# Nanobody mutants against a BamE domain-containing protein

The target is an outer membrane protein assembly factor BamE domain-containing protein from Betaproteobacteria.

Target sequence: MRPCTAAATLLATLLLLACSKLTPENYDKLRMGMSYAQVKAILGDPAGCSDLLTVKTCTWGDEKRYISVNFVADQVLLFNSSNLR

Starting nanobody, numbered sequentially along the chain: QLQLVETGGGLVKPGGSLRLSCVVSGFTVSNYAMAWVRQAPGKELEWVSTILQGGGTTYYEDSVRGRFTISTDNAKNTLYLQMSSLKPEDTAVYYCARFRPPSPFSGAPFDPWGQGTQVTVSS

Structure prediction before any mutation:
């Protein structure tokens, strides 16, 4: 399986960068205690984050294929993924 | 049916101590990351402390570190928060909660919640 390319077409670029970093290898690099910046260095920019109850939850990908990470005080506590293969 | 019931709140003078208890039914506490969260009057809910599944790893918000201790008693399926050196700014309703696995499907980081117990620190 090839990673997505940002330059393939203008019409297809909206989702390509997210899927190129959503790999089991990158998920396996995540550790409790990492900062948000350290996670971004591995996964790139998230599709979105929410701050609720002093917990920051960021998701890379979409509802069908994702890595999601909880941060408290700029430290990873929990992370989860779906459909990375 | 999932239930979390907090007890142990009350009125205490500055410098005092309280132990909060959260009796859990419907799931096994040690299988989940559990948290204490609080809401002071007129303020947003804020995280206080977390204990990870298995009970060995704990985290604390900076203002309570060294004063509060989170723990579990797996035989009683109960989560505790031992609070010491209490200050007026610790006044809040305290809730126990279970962390939800992070996902795009849910905005809330906790499910389920207790109904809370009031802690008032006042001279």
């Amino acid at each position: 399986m090839r990673p997505c390319t940002a330059a393939a077409t203008l019409l297809a670029t909206l989702l390509l960068l997210a899927c190129s970093k959503l790999t089991p290898e990158n998920y396996d690099k995540l550790r409790m205690g990492m900062s948000y910046a350290q996670v971004k260095a591995i996964l790139g920019d998230p599709a979105g984050c929410s701050d609720l109850l002093t917990v920051k939850t960021c998701t890379w990908g979409d509802e069908k294929r994702y890595i999601s990470v909880n941060f408290v005080a700029d430290q990873v506590l929990l992370f989860n993924s779906s459909n990375l293969r | 049916q999932l239930q979390l019931v907090e007890t142990g709140g009350g009125l205490v003078k500055p410098g005092g101590s309280l132990r909060l208890s959260c009796v859990v039914s419907g799931f096994t506490v040690s299988n989940y990351a559990m948290a204490w969260v609080r809401q002071a009057p007129g303020k947003e809910l804020e995280w206080v402390s977390t204990i990870l599944q298995g009970g060995g790893t704990t985290y604390y918000e900076d203002s309570v570190r060294g004063r509060f201790t989170i723990s579990t008693d797996n035989a009683k399926n109960t989560l505790y928060l031992q609070m010491s050196s209490l200050k007026p700014e610790d006044t809040a309703v305290y809730y126990c909660a279970r962390f939800r696995p992070p996902s795009p499907f849910s905005g809330a980081p906790f499910d389920p919640w207790g109904q809370g117990t009031q802690v008032t620190v006042s001279s």

Every statement about binding rests on a prediction, and the structures, like the outcomes, are computed rather than measured.

## Glycine in place of Pro102, proline in place of Ser103

With these two mutations in the binder's CDR3 loop, predicted affinity falls. In the starting design, Pro102 lies against target strand residues Ser68, Asn70, Leu78, Phe79 and Asn80, and its backbone hydrogen-bonds to Asn80. Binder Ser103 rests on target Tyr66. The mutant cannot be placed reliably on the target, and the two effects cannot be separated here.

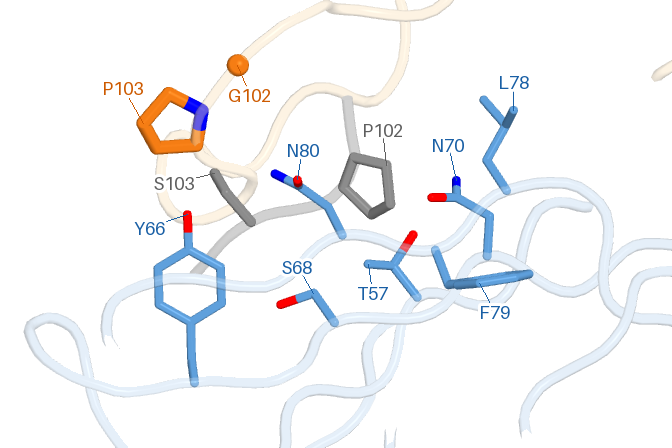
Glycine in place of Pro102 and proline in place of Ser103, overlaid on the earlier pose near target Tyr66, Leu78 and Asn80, with old side chains gray, new ones orange and target residues blue. In every panel, a dashed line is a polar contact in that particular model; a bond that most other predictions lack is treated as absent in the text.

## Aspartate in place of Pro102

Aspartate at this CDR3 position of the starting design is computed to be unfavorable. No dependable model of the complex results, but a charge is probably costly to bury where the proline ring covers target Leu78 and Phe79.

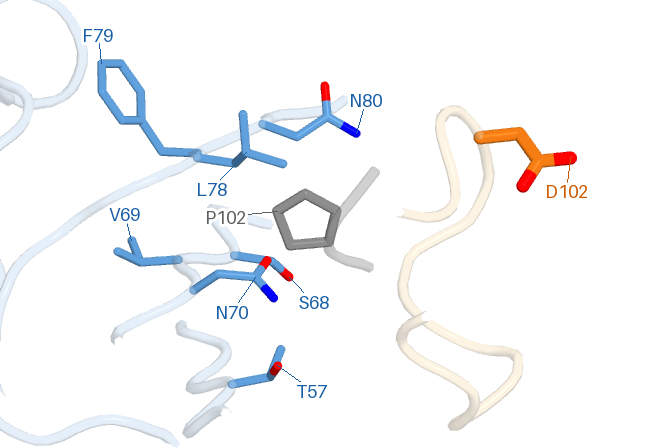
Aspartate in place of Pro102, overlaid on the earlier pose near target Asn70, Leu78 and Phe79.

## Glutamine in place of Ser103

Computed binding is essentially unchanged with glutamine at binder position 103. The longer side chain leaves target Tyr66 and only grazes Thr57, Thr59 and Ser68. Binder Phe105 gains contact with target Ala47 and a backbone hydrogen bond to Thr59, which binder Pro104 no longer touches, while binder Thr50 meets target Leu77. Gains and losses appear to cancel, and the starting design is kept.

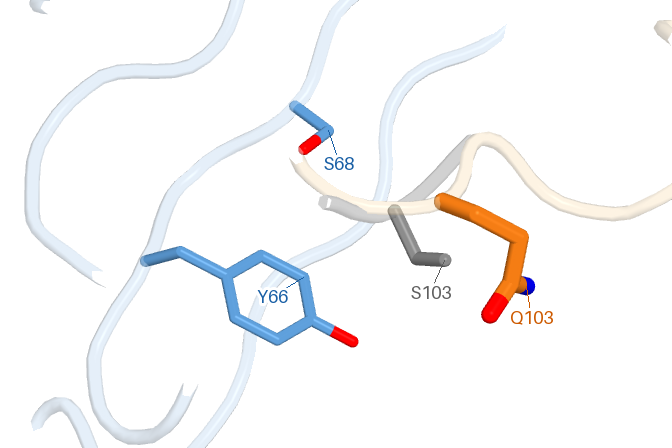
Glutamine in place of Ser103, with target Tyr66 and Ser68.

## Glutamate in place of Pro102

Glutamate at binder position 102 makes predicted affinity fall sharply. The proline's ring is lost from the target strands, and the mutant has no trustworthy placement. Compared with aspartate, extra length seems to offer the charge no escape.

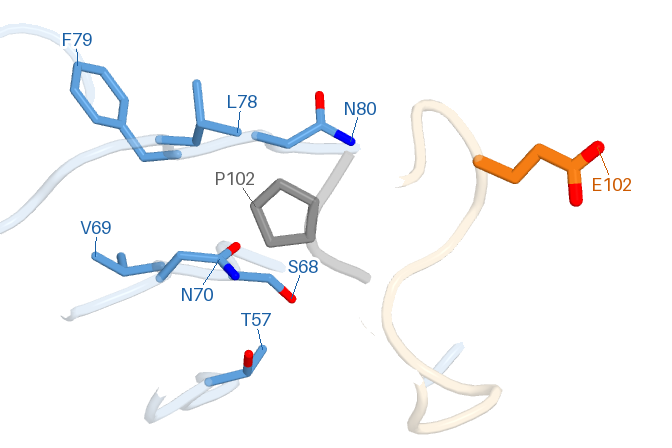
Glutamate in place of Pro102, overlaid on the earlier pose near target Ser68, Leu78 and Asn80.

## Aspartate in place of Leu52

The predicted effect of this mutation in the binder's CDR2 is about neutral. Leucine and aspartate both lie against target Met32, suggesting that the contact does not require a hydrophobic partner. The mutation is not carried forward.

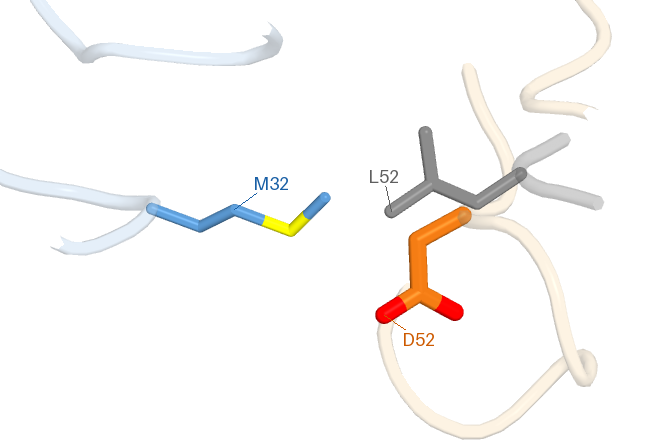
Aspartate in place of binder Leu52, with target Met32.

## Leucine in place of Pro101

Leucine at CDR3 position 101 is computed to be favorable. Whereas proline only brushes target Asn80, leucine settles against it, and binder Thr50 gains contact with target Leu77. Longer reach or a less constrained backbone may be responsible. This mutant becomes the best design so far.

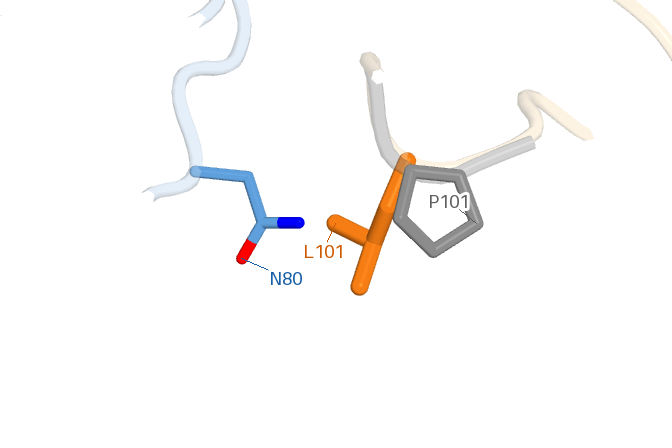
Leucine in place of Pro101, with target Asn80.

## Aspartate in place of Tyr59, serine in place of Arg100

When this pair is added to the Leu101 design, computed binding goes down steeply. Beforehand, Tyr59 in CDR2 rests on target Leu77, and Arg100 in CDR3 makes only marginal contact with target Asn70 and Leu78. Trading an aromatic ring for a charge beside a leucine is a plausible cause, but the mutant's arrangement is uncertain and neither mutation is tested alone.

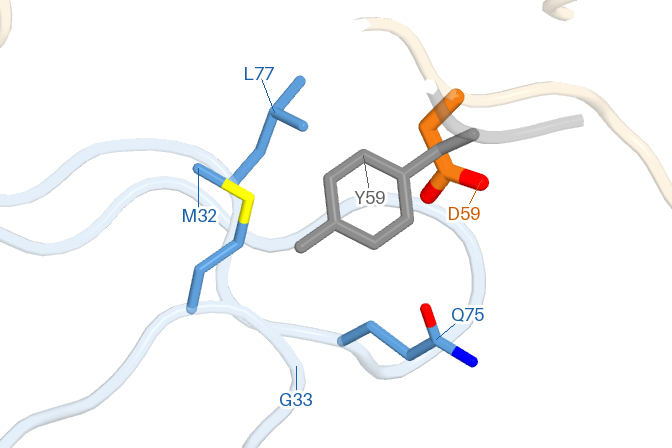
Aspartate in place of Tyr59, with target Met32, Gln75 and Leu77.

## Proline in place of Ser103, glycine in place of Phe105

The predicted effect of these CDR3 mutations is strongly negative. In the best design so far, Ser103 touches target Tyr66 and Phe105 touches target Glu63; the mutant yields no reliable complex. Stiffening one position while loosening another and removing its ring may distort the loop.

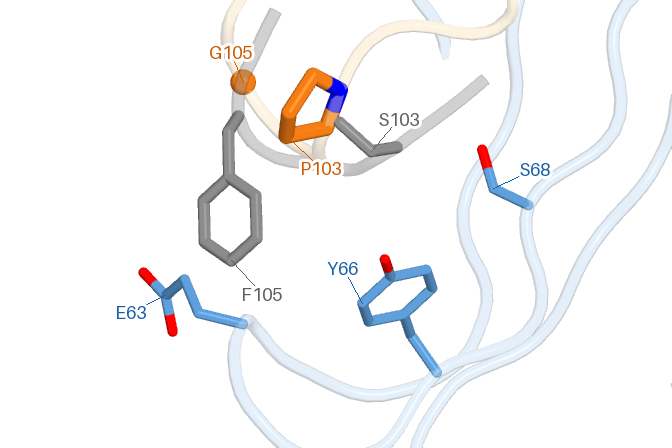
Proline in place of Ser103 and glycine in place of Phe105, with target Glu63, Tyr66 and Ser68.

## Glycine in place of Pro102

Predicted affinity falls a long way when this glycine is introduced alone into the Leu101 design. Pro102 there keeps its original contacts and also reaches target Val69. The mutant's contacts cannot be assigned, but glycine adds neither charge nor bulk, so the proline's own shape and rigidity probably matter.

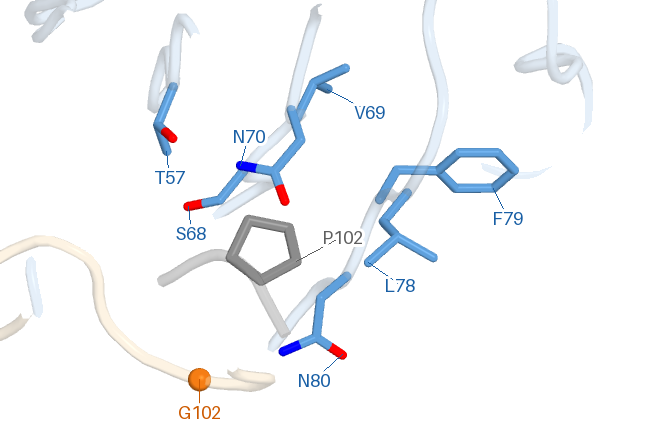
Glycine in place of Pro102, overlaid on the earlier pose near target Val69, Leu78 and Asn80.

## Serine in place of Leu52

Computed binding goes up with serine at binder position 52. It lies against target Met32 just as leucine does, so the contacts do not explain the gain. Given the neutral result with aspartate, a small, uncharged polar group may suit this spot. Ser52 joins Leu101 in the best design so far.

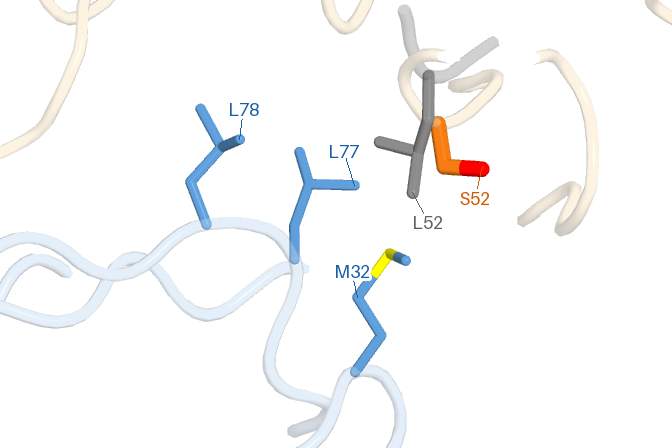
Serine in place of binder Leu52, with target Met32, Leu77 and Leu78.

## Tyrosine in place of Pro109

This CDR3 mutation is computed to be highly unfavorable. Pro109 sits on a hydrophobic patch formed by target Leu52, Leu53 and Val55. Tyrosine may be too bulky there, although the mutant's position is too uncertain to show a clash.

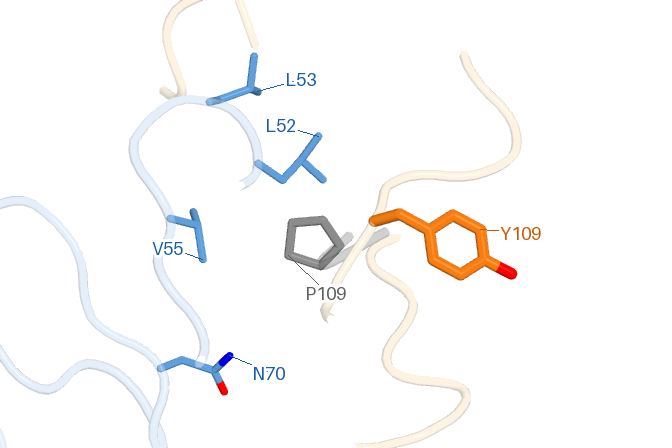
Tyrosine in place of Pro109, with target Leu52, Leu53 and Val55.

## Methionine in place of Pro102

Methionine at binder position 102 has a large negative predicted effect. The close fit of proline against the target strands gives way to a poorly defined complex. Hydrophobicity alone apparently cannot substitute for the compact ring.

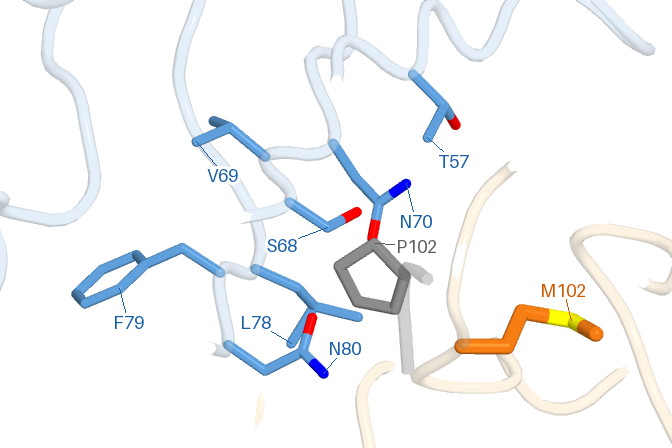
Methionine in place of Pro102, overlaid on the earlier pose near target Asn70, Phe79 and Asn80.

## Arginine in place of Thr57

Predicted affinity rises with arginine at this CDR2 position. Threonine has no consistent contact with the target, whereas arginine reaches target Met32 and hydrogen-bonds to Gln75. Binder Tyr59 also gains target Val72. These additions seem to outweigh the contacts lost between binder Ala33 and target Leu78, and between binder Leu45 and Pro109 and target Leu53. Arg57 is carried forward.

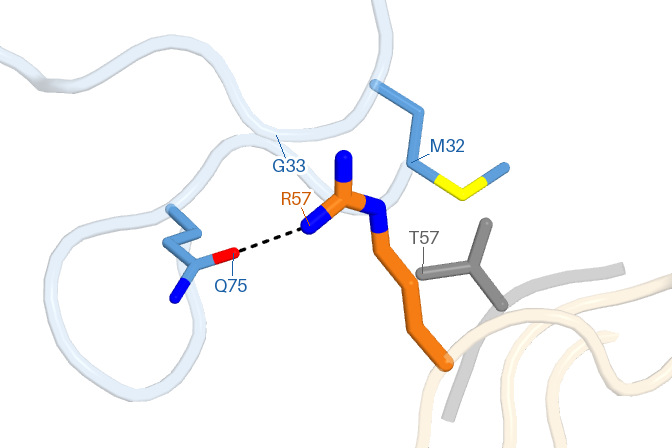
Arginine in place of Thr57, with target Met32, Gly33 and Gln75.

## Asparagine in place of Arg57

When asparagine replaces the new arginine, computed binding goes down. The shorter residue loses the hydrogen bond to target Gln75 and only skims Met32. Binder Tyr59 trades target Val72 for Leu77, and binder Ala33 and Pro109 recover target Leu78 and Leu53, respectively. Asparagine can donate hydrogen bonds too, so reach is probably what it lacks. Arg57 stays.

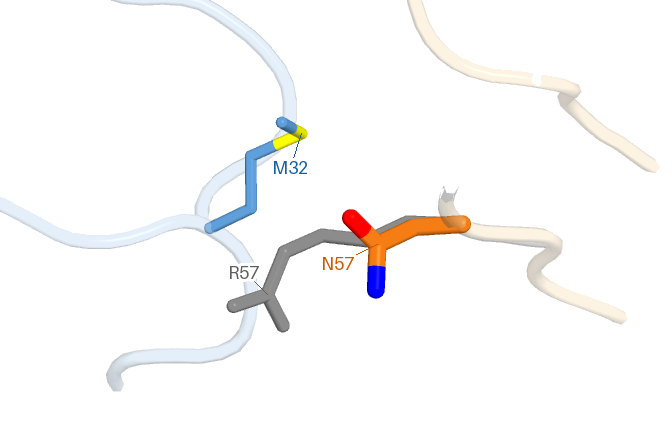
Asparagine in place of Arg57 beside target Met32, with the earlier binder overlaid on the new pose.

## Aspartate in place of Phe99, arginine in place of Leu101

Together, these CDR3 mutations are computed to be very unfavorable. In the best design so far, Phe99 covers target Val55, Val72, Leu77 and Leu78, and Leu101 meets target Asn80. The mutant has no credible placement. A carboxylate is likely a poor match for the hydrophobic cluster, but the arginine may also contribute.

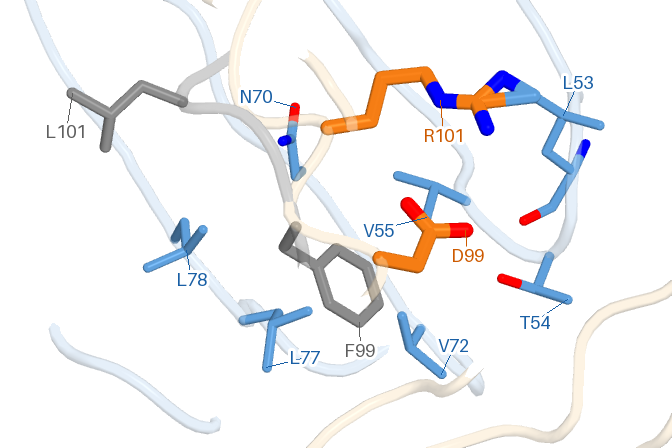
Aspartate in place of Phe99 and arginine in place of Leu101, with target Val55, Val72, Leu77 and Leu78.

## Tyrosine in place of Phe99, leucine in place of Pro109

For this CDR3 pair, the predicted effect is positive. Tyr99 keeps an aromatic ring on target Val55, Leu77 and Leu78 but gives up Val72. Leu109 retains target Leu52 and Val55 and adds Leu53, which binder Trp113 releases. Binder Ala33 regains target Leu78, and binder Tyr59 forms a hydrogen bond to target Gln75. Leucine may fill its patch more fully than proline, though neither mutation can be credited alone. Both are kept.

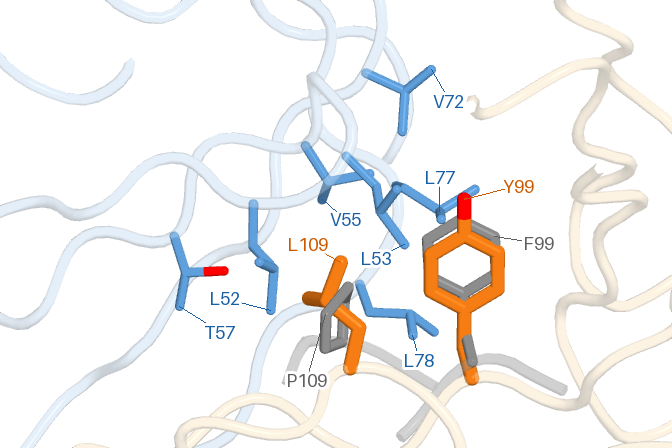
Tyrosine in place of Phe99 and leucine in place of Pro109, with target Leu52, Leu53, Val55, Leu77 and Leu78.

## Final design

The best design overall carries Ser52, Arg57, Tyr99, Leu101 and Leu109. Its predicted binding is far better than that of the starting nanobody, and its interface is modelled with confidence.

Final sequence: QLQLVETGGGLVKPGGSLRLSCVVSGFTVSNYAMAWVRQAPGKELEWVSTISQGGGRTYYEDSVRGRFTISTDNAKNTLYLQMSSLKPEDTAVYYCARYRLPSPFSGALFDPWGQGTQVTVSS

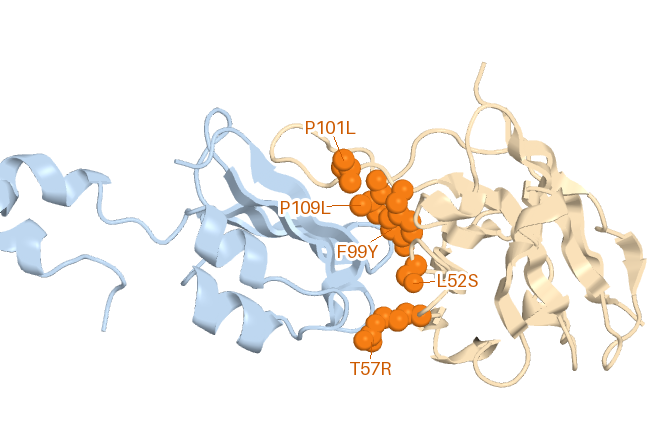
The whole final complex, with the target pale blue, the binder pale orange and side chains that differ from the start as orange spheres.

## What the predictions favor

CDR3 carries most of the interface. The predictions favor proline at binder position 102, set against the target strands with a backbone hydrogen bond to Asn80, and leucine beside it at 101. They also favor an aromatic residue at 99, over target Val55, Leu77 and Leu78, and an aliphatic one at 109, against target Leu52, Leu53 and Val55. Tyrosine with leucine is the best pairing tried. In CDR2, they prefer serine at 52 beside target Met32 and a long hydrogen-bond donor at 57, which shares target Gln75 with binder Tyr59.

The same predictions argue against glycine, methionine or an acidic residue at binder position 102, and against tyrosine at 109. Less certainly, because the evidence comes from paired mutations, they disfavor aspartate at 59 or 99, next to the target's hydrophobic strand residues, and proline at 103 combined with a nearby glycine.